Mutational analysis of a minibinder against a Crinkler N-terminal domain protein

The site poses a mixed chemical problem: a binder must cover nonpolar side chains while accommodating the hydroxyls, charges and exposed loop backbone that lie among them. The target is a Crinkler effector protein N-terminal domain-containing protein from Glomeraceae, and the binder is an 88-residue helical miniprotein. All structures and binding effects described here are computed, and none has been measured.

Target sequence: MSTVGMPIRLWCLVRGCSSAFKVVIGDGNDIDDLKEAISNKLPNDVKAIQLVLWRVNIDQSQIKATSIDDILNDEDKLEISGLTIGEAFPSIEGNNVRVIVEVPVFAEQPSASGK

Starting binder sequence: NILGIDADAFNGSPVERLRYYADILDEVERRLNLSRRNRRRLNEAKFYVKLKLKNLDDDEEQQKAYVEDMREKVKEFLAFVEEELRAQ

This is the structural model for those sequences.
Amino acid sequence: MSTVGMPIRLWCLVRGCSSAFKVVIGDGNDIDDLKEAISNKLPNDVKAIQLVLWRVNIDQSQIKATSIDDILNDEDKLEISGLTIGEAFPSIEGNNVRVIVEVPVFAEQPSASGK
Amino acid sequence: NILGIDADAFNGSPVERLRYYADILDEVERRLNLSRRNRRRLNEAKFYVKLKLKNLDDDEEQQKAYVEDMREKVKEFLAFVEEELRAQ
Repeated sequence: MSTVGMPIRLWCLVRGCSSAFKVVIGDGNDIDDLKEAISNKLPNDVKAIQLVLWRVNIDQSQIKATSIDDILNDEDKLEISGLTIGEAFPSIEGNNVRVIVEVPVFAEQPSASGK
Repeated sequence: NILGIDADAFNGSPVERLRYYADILDEVERRLNLSRRNRRRLNEAKFYVKLKLKNLDDDEEQQKAYVEDMREKVKEFLAFVEEELRAQ
């Protein structure tokens, strides 16, 4: 994936993790490029197509204090192919977490028998 | 404790400590036939430690945060496994 436009640092957090990681991406890149860049930061068995992303704005000092499930809105899900990073994030300053990454490999089946 | 595993038994560099936590998780996986719930917890913990190892850099504060976070997650996981073993 090539960097398009101005490089920015975008802080991402896997849902369920309490420490963020950074991704460098161009503001002219799109959401599909962002998914690819994120997947390259994840262990090798996760594909970009498997990722679900939401826009958020969380101070890194508040990650553990924030109930992530309470702040995720369907309106902020990054689903539009071709939406640019600059359009999705018109102002990024500092190191706040701006993307929540859901990796569906952790989904648990409901109410299976105990052990 | 039934497992005989101590998350705090090893002192080393941040990389070495994260690898030690990964080794603990591999040992539990090898030794036990975990419930579905605890197998999910194991897979999540293994994912988190791999994520941290892949993204660990030279920033001392980041390294400390990664190690402490993983230490907490491993200790919590081992507590759930001990609870399962005592219930059997």

Each round mutates the baseline, meaning the best design so far. Mutated positions belong to the binder, and target residues are labelled as such.

Round 1. R37V/K54R/Y66R/Q88M alters two interface residues. K54, on helix 2, hydrogen-bonds to the backbone of target N40 and L42, while Y66, on helix 3, rests against target S19 and bonds to the target A20 backbone. Predicted binding is much weaker, and no reliable binding mode emerges. Arginine may fit one or both sites poorly.

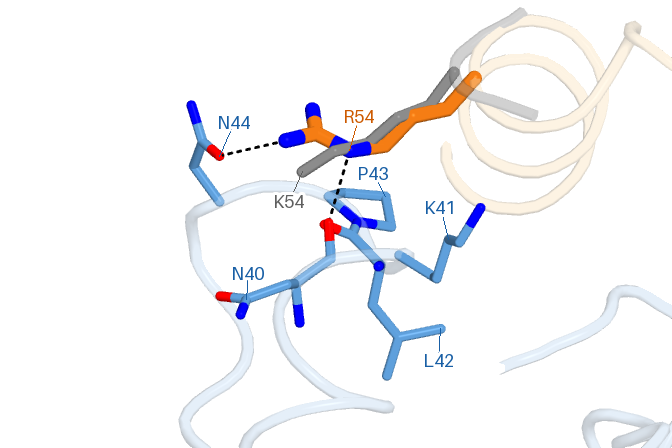
K54R beside target N40 to N44, with the old side chain gray, the new one orange and target residues blue. The close-ups each come from a single predicted structure, whose polar contacts are dashed; the text follows the consensus of the predictions, so the two can differ.

Round 2. In R37K/E44L/K54H/K73R, the residues replaced include K54, E44, which lies against target F106, and K73, which grazes target G16 and S18. The variant is a far poorer predicted binder and cannot be placed with confidence. Histidine may be too short to reproduce the backbone bonds of K54.

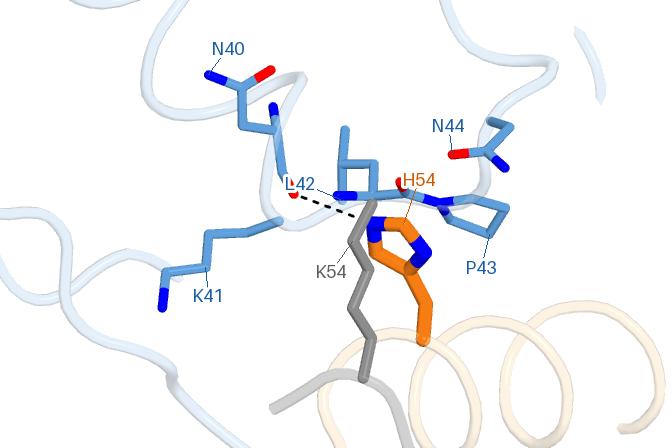
K54H beside target N40 to N44.

Round 3. R40W/D69N replaces a helix 2 arginine touching target A107 and a helix 3 aspartate hydrogen-bonded to target S18. The pair is predicted to weaken binding greatly. Without a dependable model of the complex, added bulk and lost charge both remain possible causes.

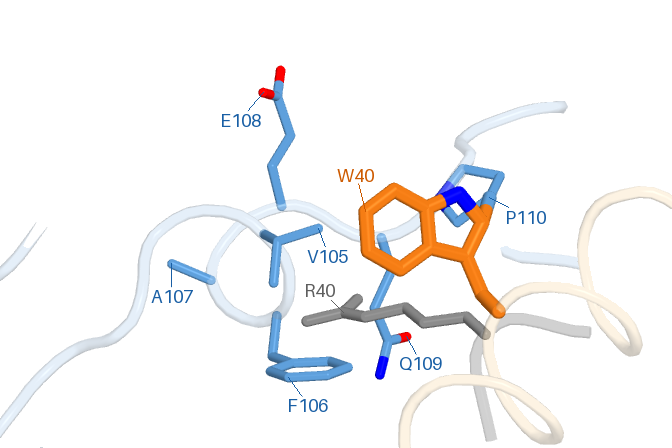
R40W near target V105 to P110.

Round 4. F47Y/Y48M/K54Y/Y66I changes K54, Y66 and two helix 2 aromatics. F47 sits among target P43, V46, V103 and F106, and Y48 covers target G16 and C17, bonding to the glycine backbone. The variant is predicted to bind much more weakly. Its placement is uncertain, plausibly because four contact residues change at once.

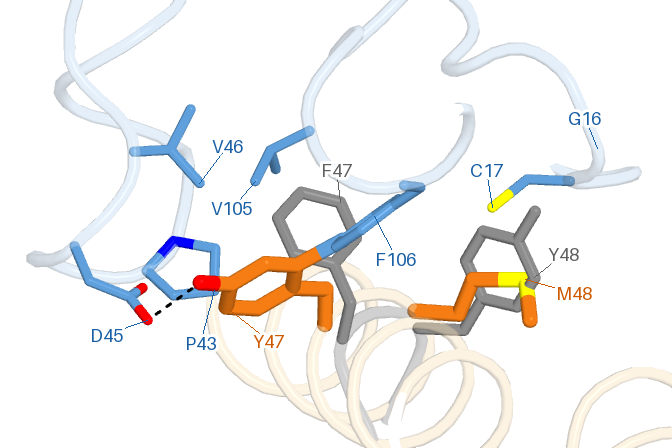
F47Y/Y48M with target G16, C17, P43, V46 and F106.

Round 5. Y48N/Y66L/E72K/Q88E removes both interface tyrosines and reverses the charge of E72, the helix 3 salt-bridge partner of target K64. The set is predicted to be strongly deleterious. No trustworthy complex results; lost aromatic packing and repulsion between lysines could both contribute.

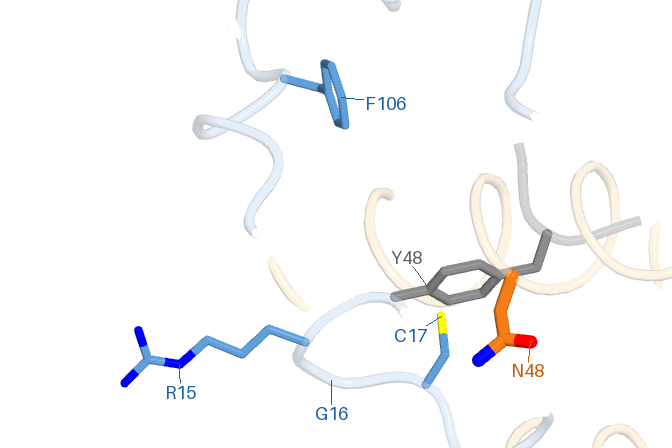
Y48N with target R15, G16, C17 and F106.

Round 6. R40Y/E44F/N55Q/D69S alters the contacts with target A107, F106 and S18, and replaces helix 2 residue N55, which touches target F21 and bonds to the target K41 backbone. Predicted binding is weaker. Both new rings reach target F106, but the binder shifts, Q55 makes only glancing contact and S69 has no steady partner. Lost hydrogen bonds probably outweigh the added packing.

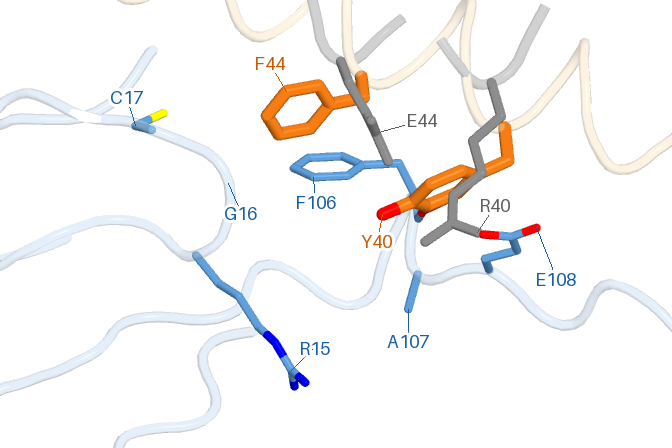
R40Y/E44F with target G16, F106 and A107.

Round 7. E44L/L51R/K54V/E72D changes three positions already described, along with L51, which lies on helix 2 against target V14, L42 and P43. The mutations are predicted to weaken binding sharply, leaving no well-defined complex. Placing a charge in that nonpolar patch is one likely cost.

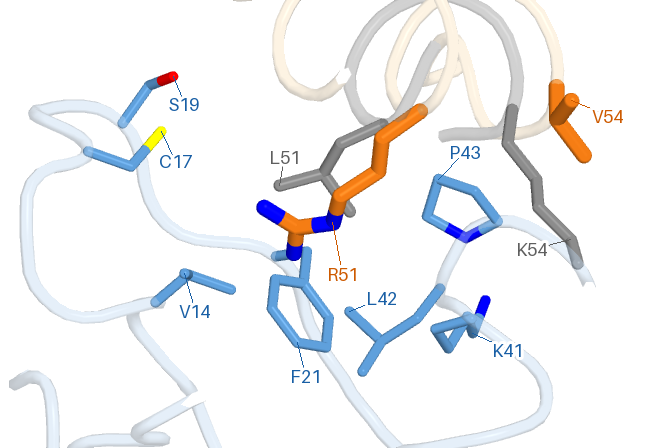
L51R/K54V superimposed on the baseline pose, with target V14, F21, K41, L42 and P43.

Round 8. R37M/E72K replaces a helix 2 arginine with no lasting target contact and the glutamate paired with target K64. This is a much poorer predicted binder, with no reliable placement. Charge repulsion is a plausible cause, although R37M may also contribute.

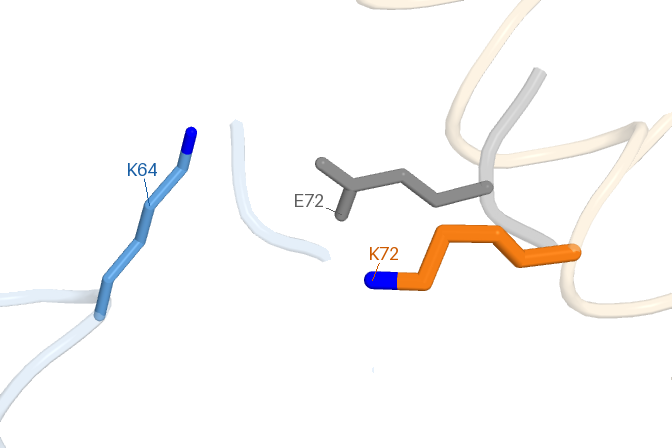
E72K with target K64.

Round 9. S35W/R37Q/Y48T/K52E changes two noncontacting residues, the tyrosine over target G16 and C17, and helix 2 residue K52, which hydrogen-bonds to target S19. The variant is predicted to bind more weakly. E52 keeps that bond, but T48 only brushes the target, and binder L51 loses target V14 and L42. Reduced nonpolar coverage may be responsible.

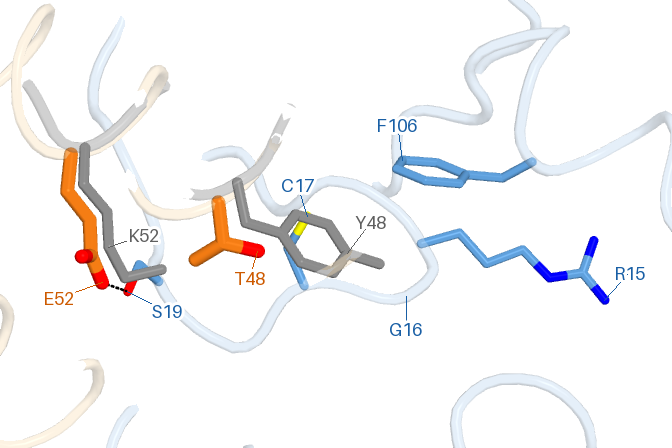
Y48T/K52E with target G16, C17, S19 and F106.

Round 10. D69E/M70A lengthens the acid bonded to target S18 and trims its helix 3 neighbour, which has no steady target contact. The pair is predicted to strengthen binding greatly and enters the baseline. E69 contacts target C17 and hydrogen-bonds to the backbone of target S18 and S19 and to the latter's side chain. Binder K52 and K73 also gain backbone bonds. The extra methylene may seat the carboxylate better in this loop, though M70A could help by adjusting helix packing.

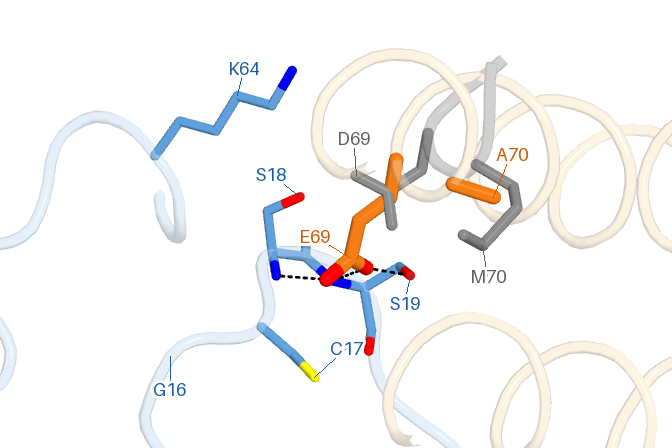
D69E/M70A with target G16 to S19 and K64.

Round 11. F47Y/Y48D/K54V/E69T replaces two rings that now both touch target F106, along with the backbone-binding K54 and E69. Predicted binding is far weaker. Y47 and D48 gain hydrogen bonds to target N44 and S18, respectively, but V54 merely touches target P43 and T69 keeps only a bond to target S19. The gains apparently cannot offset the backbone bonds lost at positions 54 and 69.

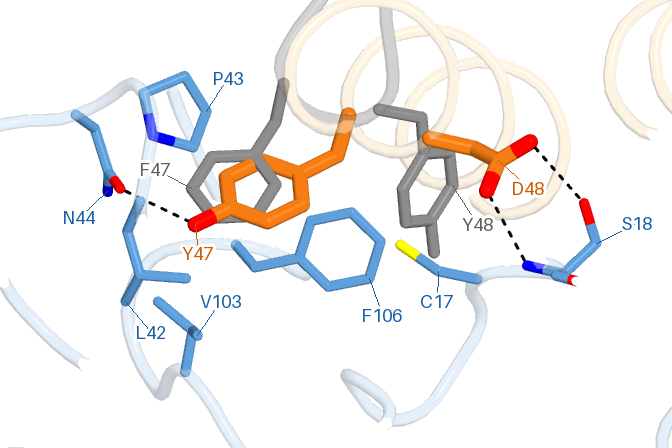
F47Y/Y48D with target C17, S18, P43, N44 and F106.

Round 12. F47Y/N55L/A65Y/E69D alters F47 in the nonpolar patch, N55 at target K41, and A65 and E69 beside target S19. The combination is predicted to be deleterious. Y47 loses target L42 and V103, and L55 cannot make the asparagine's backbone bond; either may explain the result. D69 still bonds to the serine loop, so glutamate is not required to reach it.

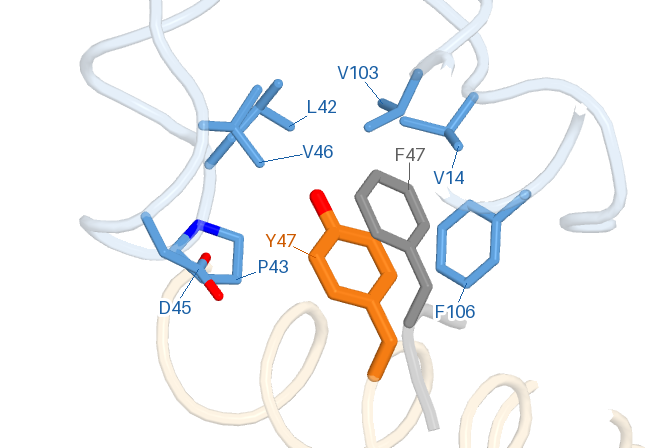
F47Y with target L42, P43, V46, V103 and F106.

Round 13. E44Q/Y48I/K52F/D59N changes a noncontacting loop aspartate and three helix 2 residues: E44 on target F106, Y48 on target G16, C17 and F106, and K52 bonded to target S19. The variant is predicted to bind more tightly and becomes the baseline. Q44 bonds to the target V105 backbone, I48 contacts target C17 and F106, and F52 covers target S19. Binder F47 gains target V14 and V105, while binder D57 loses its salt bridge to target K22. An amide can donate a hydrogen bond where a carboxylate cannot, which may help, but no mutation is isolated.

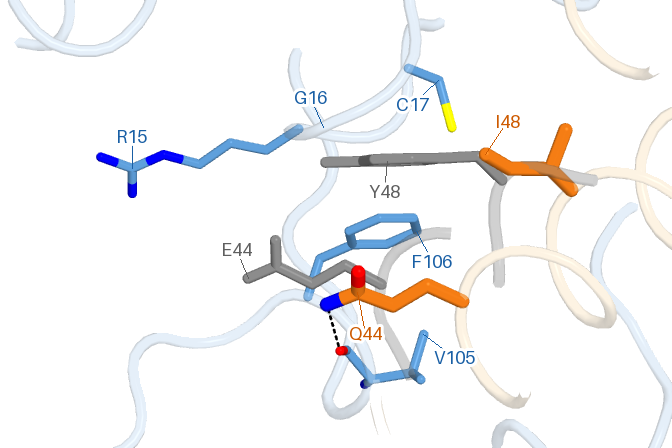
E44Q/Y48I with target G16, C17, V105 and F106.

Round 14. P14A/D23G/N33R/I48F combines three changes outside the interface with replacement of the isoleucine on target C17 and F106. The result is a poorer predicted binder. F48 meets target V14, G16 and C17, while binder Q44 and F47 lose target V105. The ring may displace its neighbours, and glycine may destabilize helix 1.

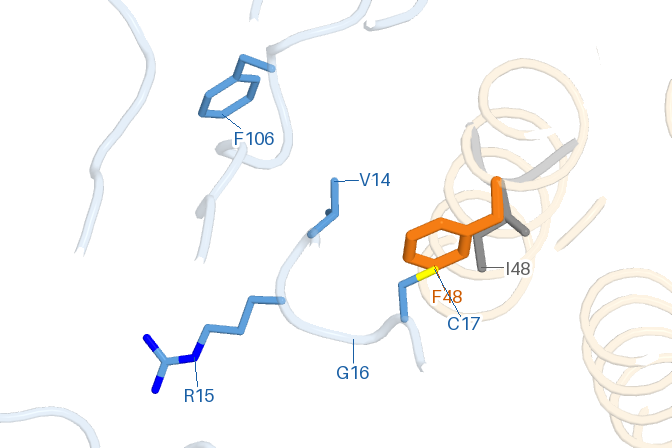
I48F with target V14 to C17 and F106.

Round 15. K54Y/Y66N replaces the lysine bonded to target N40, L42 and N44 and the tyrosine bonded to target A20. The pair is predicted to weaken binding severely. Y54 lies against target L42 and P43 without hydrogen bonds, and N66 scarcely reaches target S19. Packing seems a poor substitute for these polar anchors.

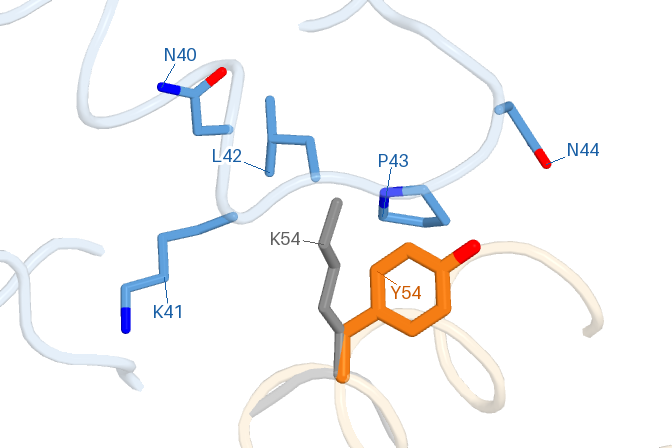
K54Y beside target N40 to N44.

Round 16. R40H/F47W/K54N/Y66D changes the same two anchors, the now peripheral R40, and F47, which contacts target V14, P43, V103, V105 and F106. The variant is predicted to bind far more weakly. W47 touches more of the target, but N54 retains only the bond to target L42, and D66 bonds to target S19 instead of A20. Shortening both anchors probably costs more than any gain from tryptophan.

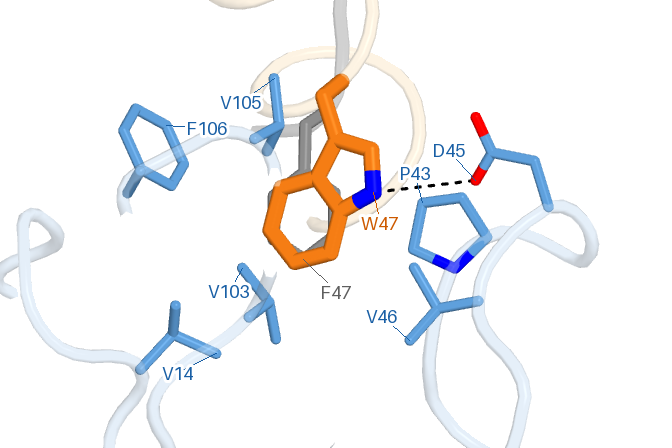
F47W with target V14, P43, D45, V103, V105 and F106.

Round 17. N43L/F47A replaces a helix 2 asparagine that skims target V105 and removes the ring from the nonpolar patch. Predicted binding is weaker. A47 reaches only target V105 and F106, binder Q44 loses its backbone bond, and binder L51 loses target P43. The ring likely both fills the patch and steadies its neighbours.

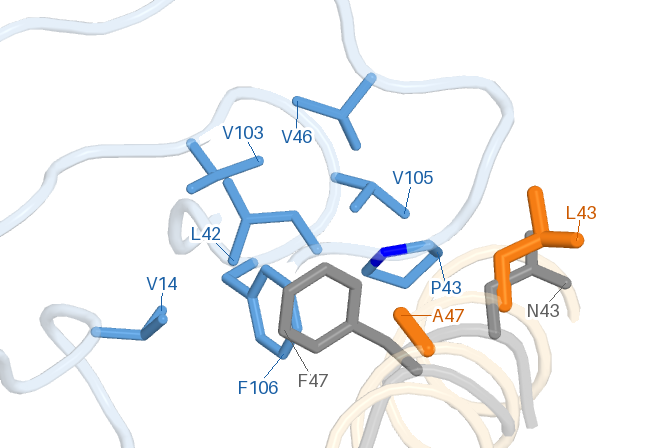
N43L/F47A with target V14, P43, V103, V105 and F106.

The best design is that of round 13, carrying E44Q/Y48I/K52F/D59N/D69E/M70A. It is predicted to bind much more tightly than the starting design, and its interface is modelled with confidence.

Final binder sequence: NILGIDADAFNGSPVERLRYYADILDEVERRLNLSRRNRRRLNQAKFIVKLFLKNLDDNEEQQKAYVEEAREKVKEFLAFVEEELRAQ

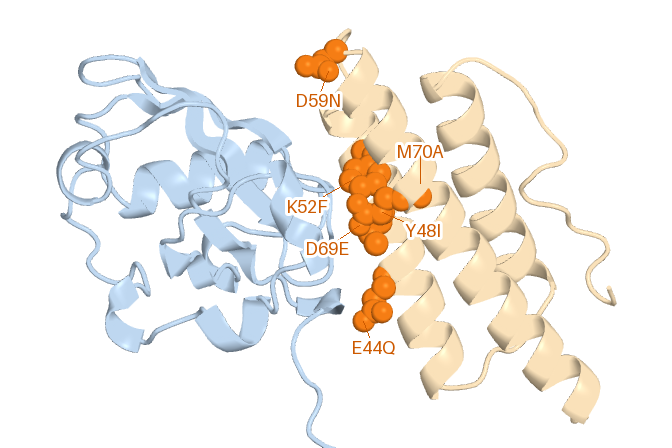
The final complex, with the target pale blue, the binder pale orange and side chains that differ from the start as orange spheres.

The predictions favor a nonpolar face on helix 2, flanked by side chains that hydrogen-bond to the target backbone. Phenylalanine at 47 and leucine at 51 cover the patch around target P43, with isoleucine at 48 and phenylalanine at 52 extending the packing to target C17 and S19. The favored backbone partners are glutamine at 44, lysine at 54, asparagine at 55, tyrosine at 66 and an acid at 69, best seen as glutamate alongside A70. Because mutations always come in groups, each preference is an inference.

The predictions argue most consistently against replacing K54 or Y66. They also disfavor variants that resize F47, charge position 51, put a small polar residue at 48 or neutralize position 69. Variants altering E72 fare poorly too, although its salt bridge is not among the final contacts. Extra aromatic contact does not appear to repay the loss of hydrogen bonds to this target's backbone.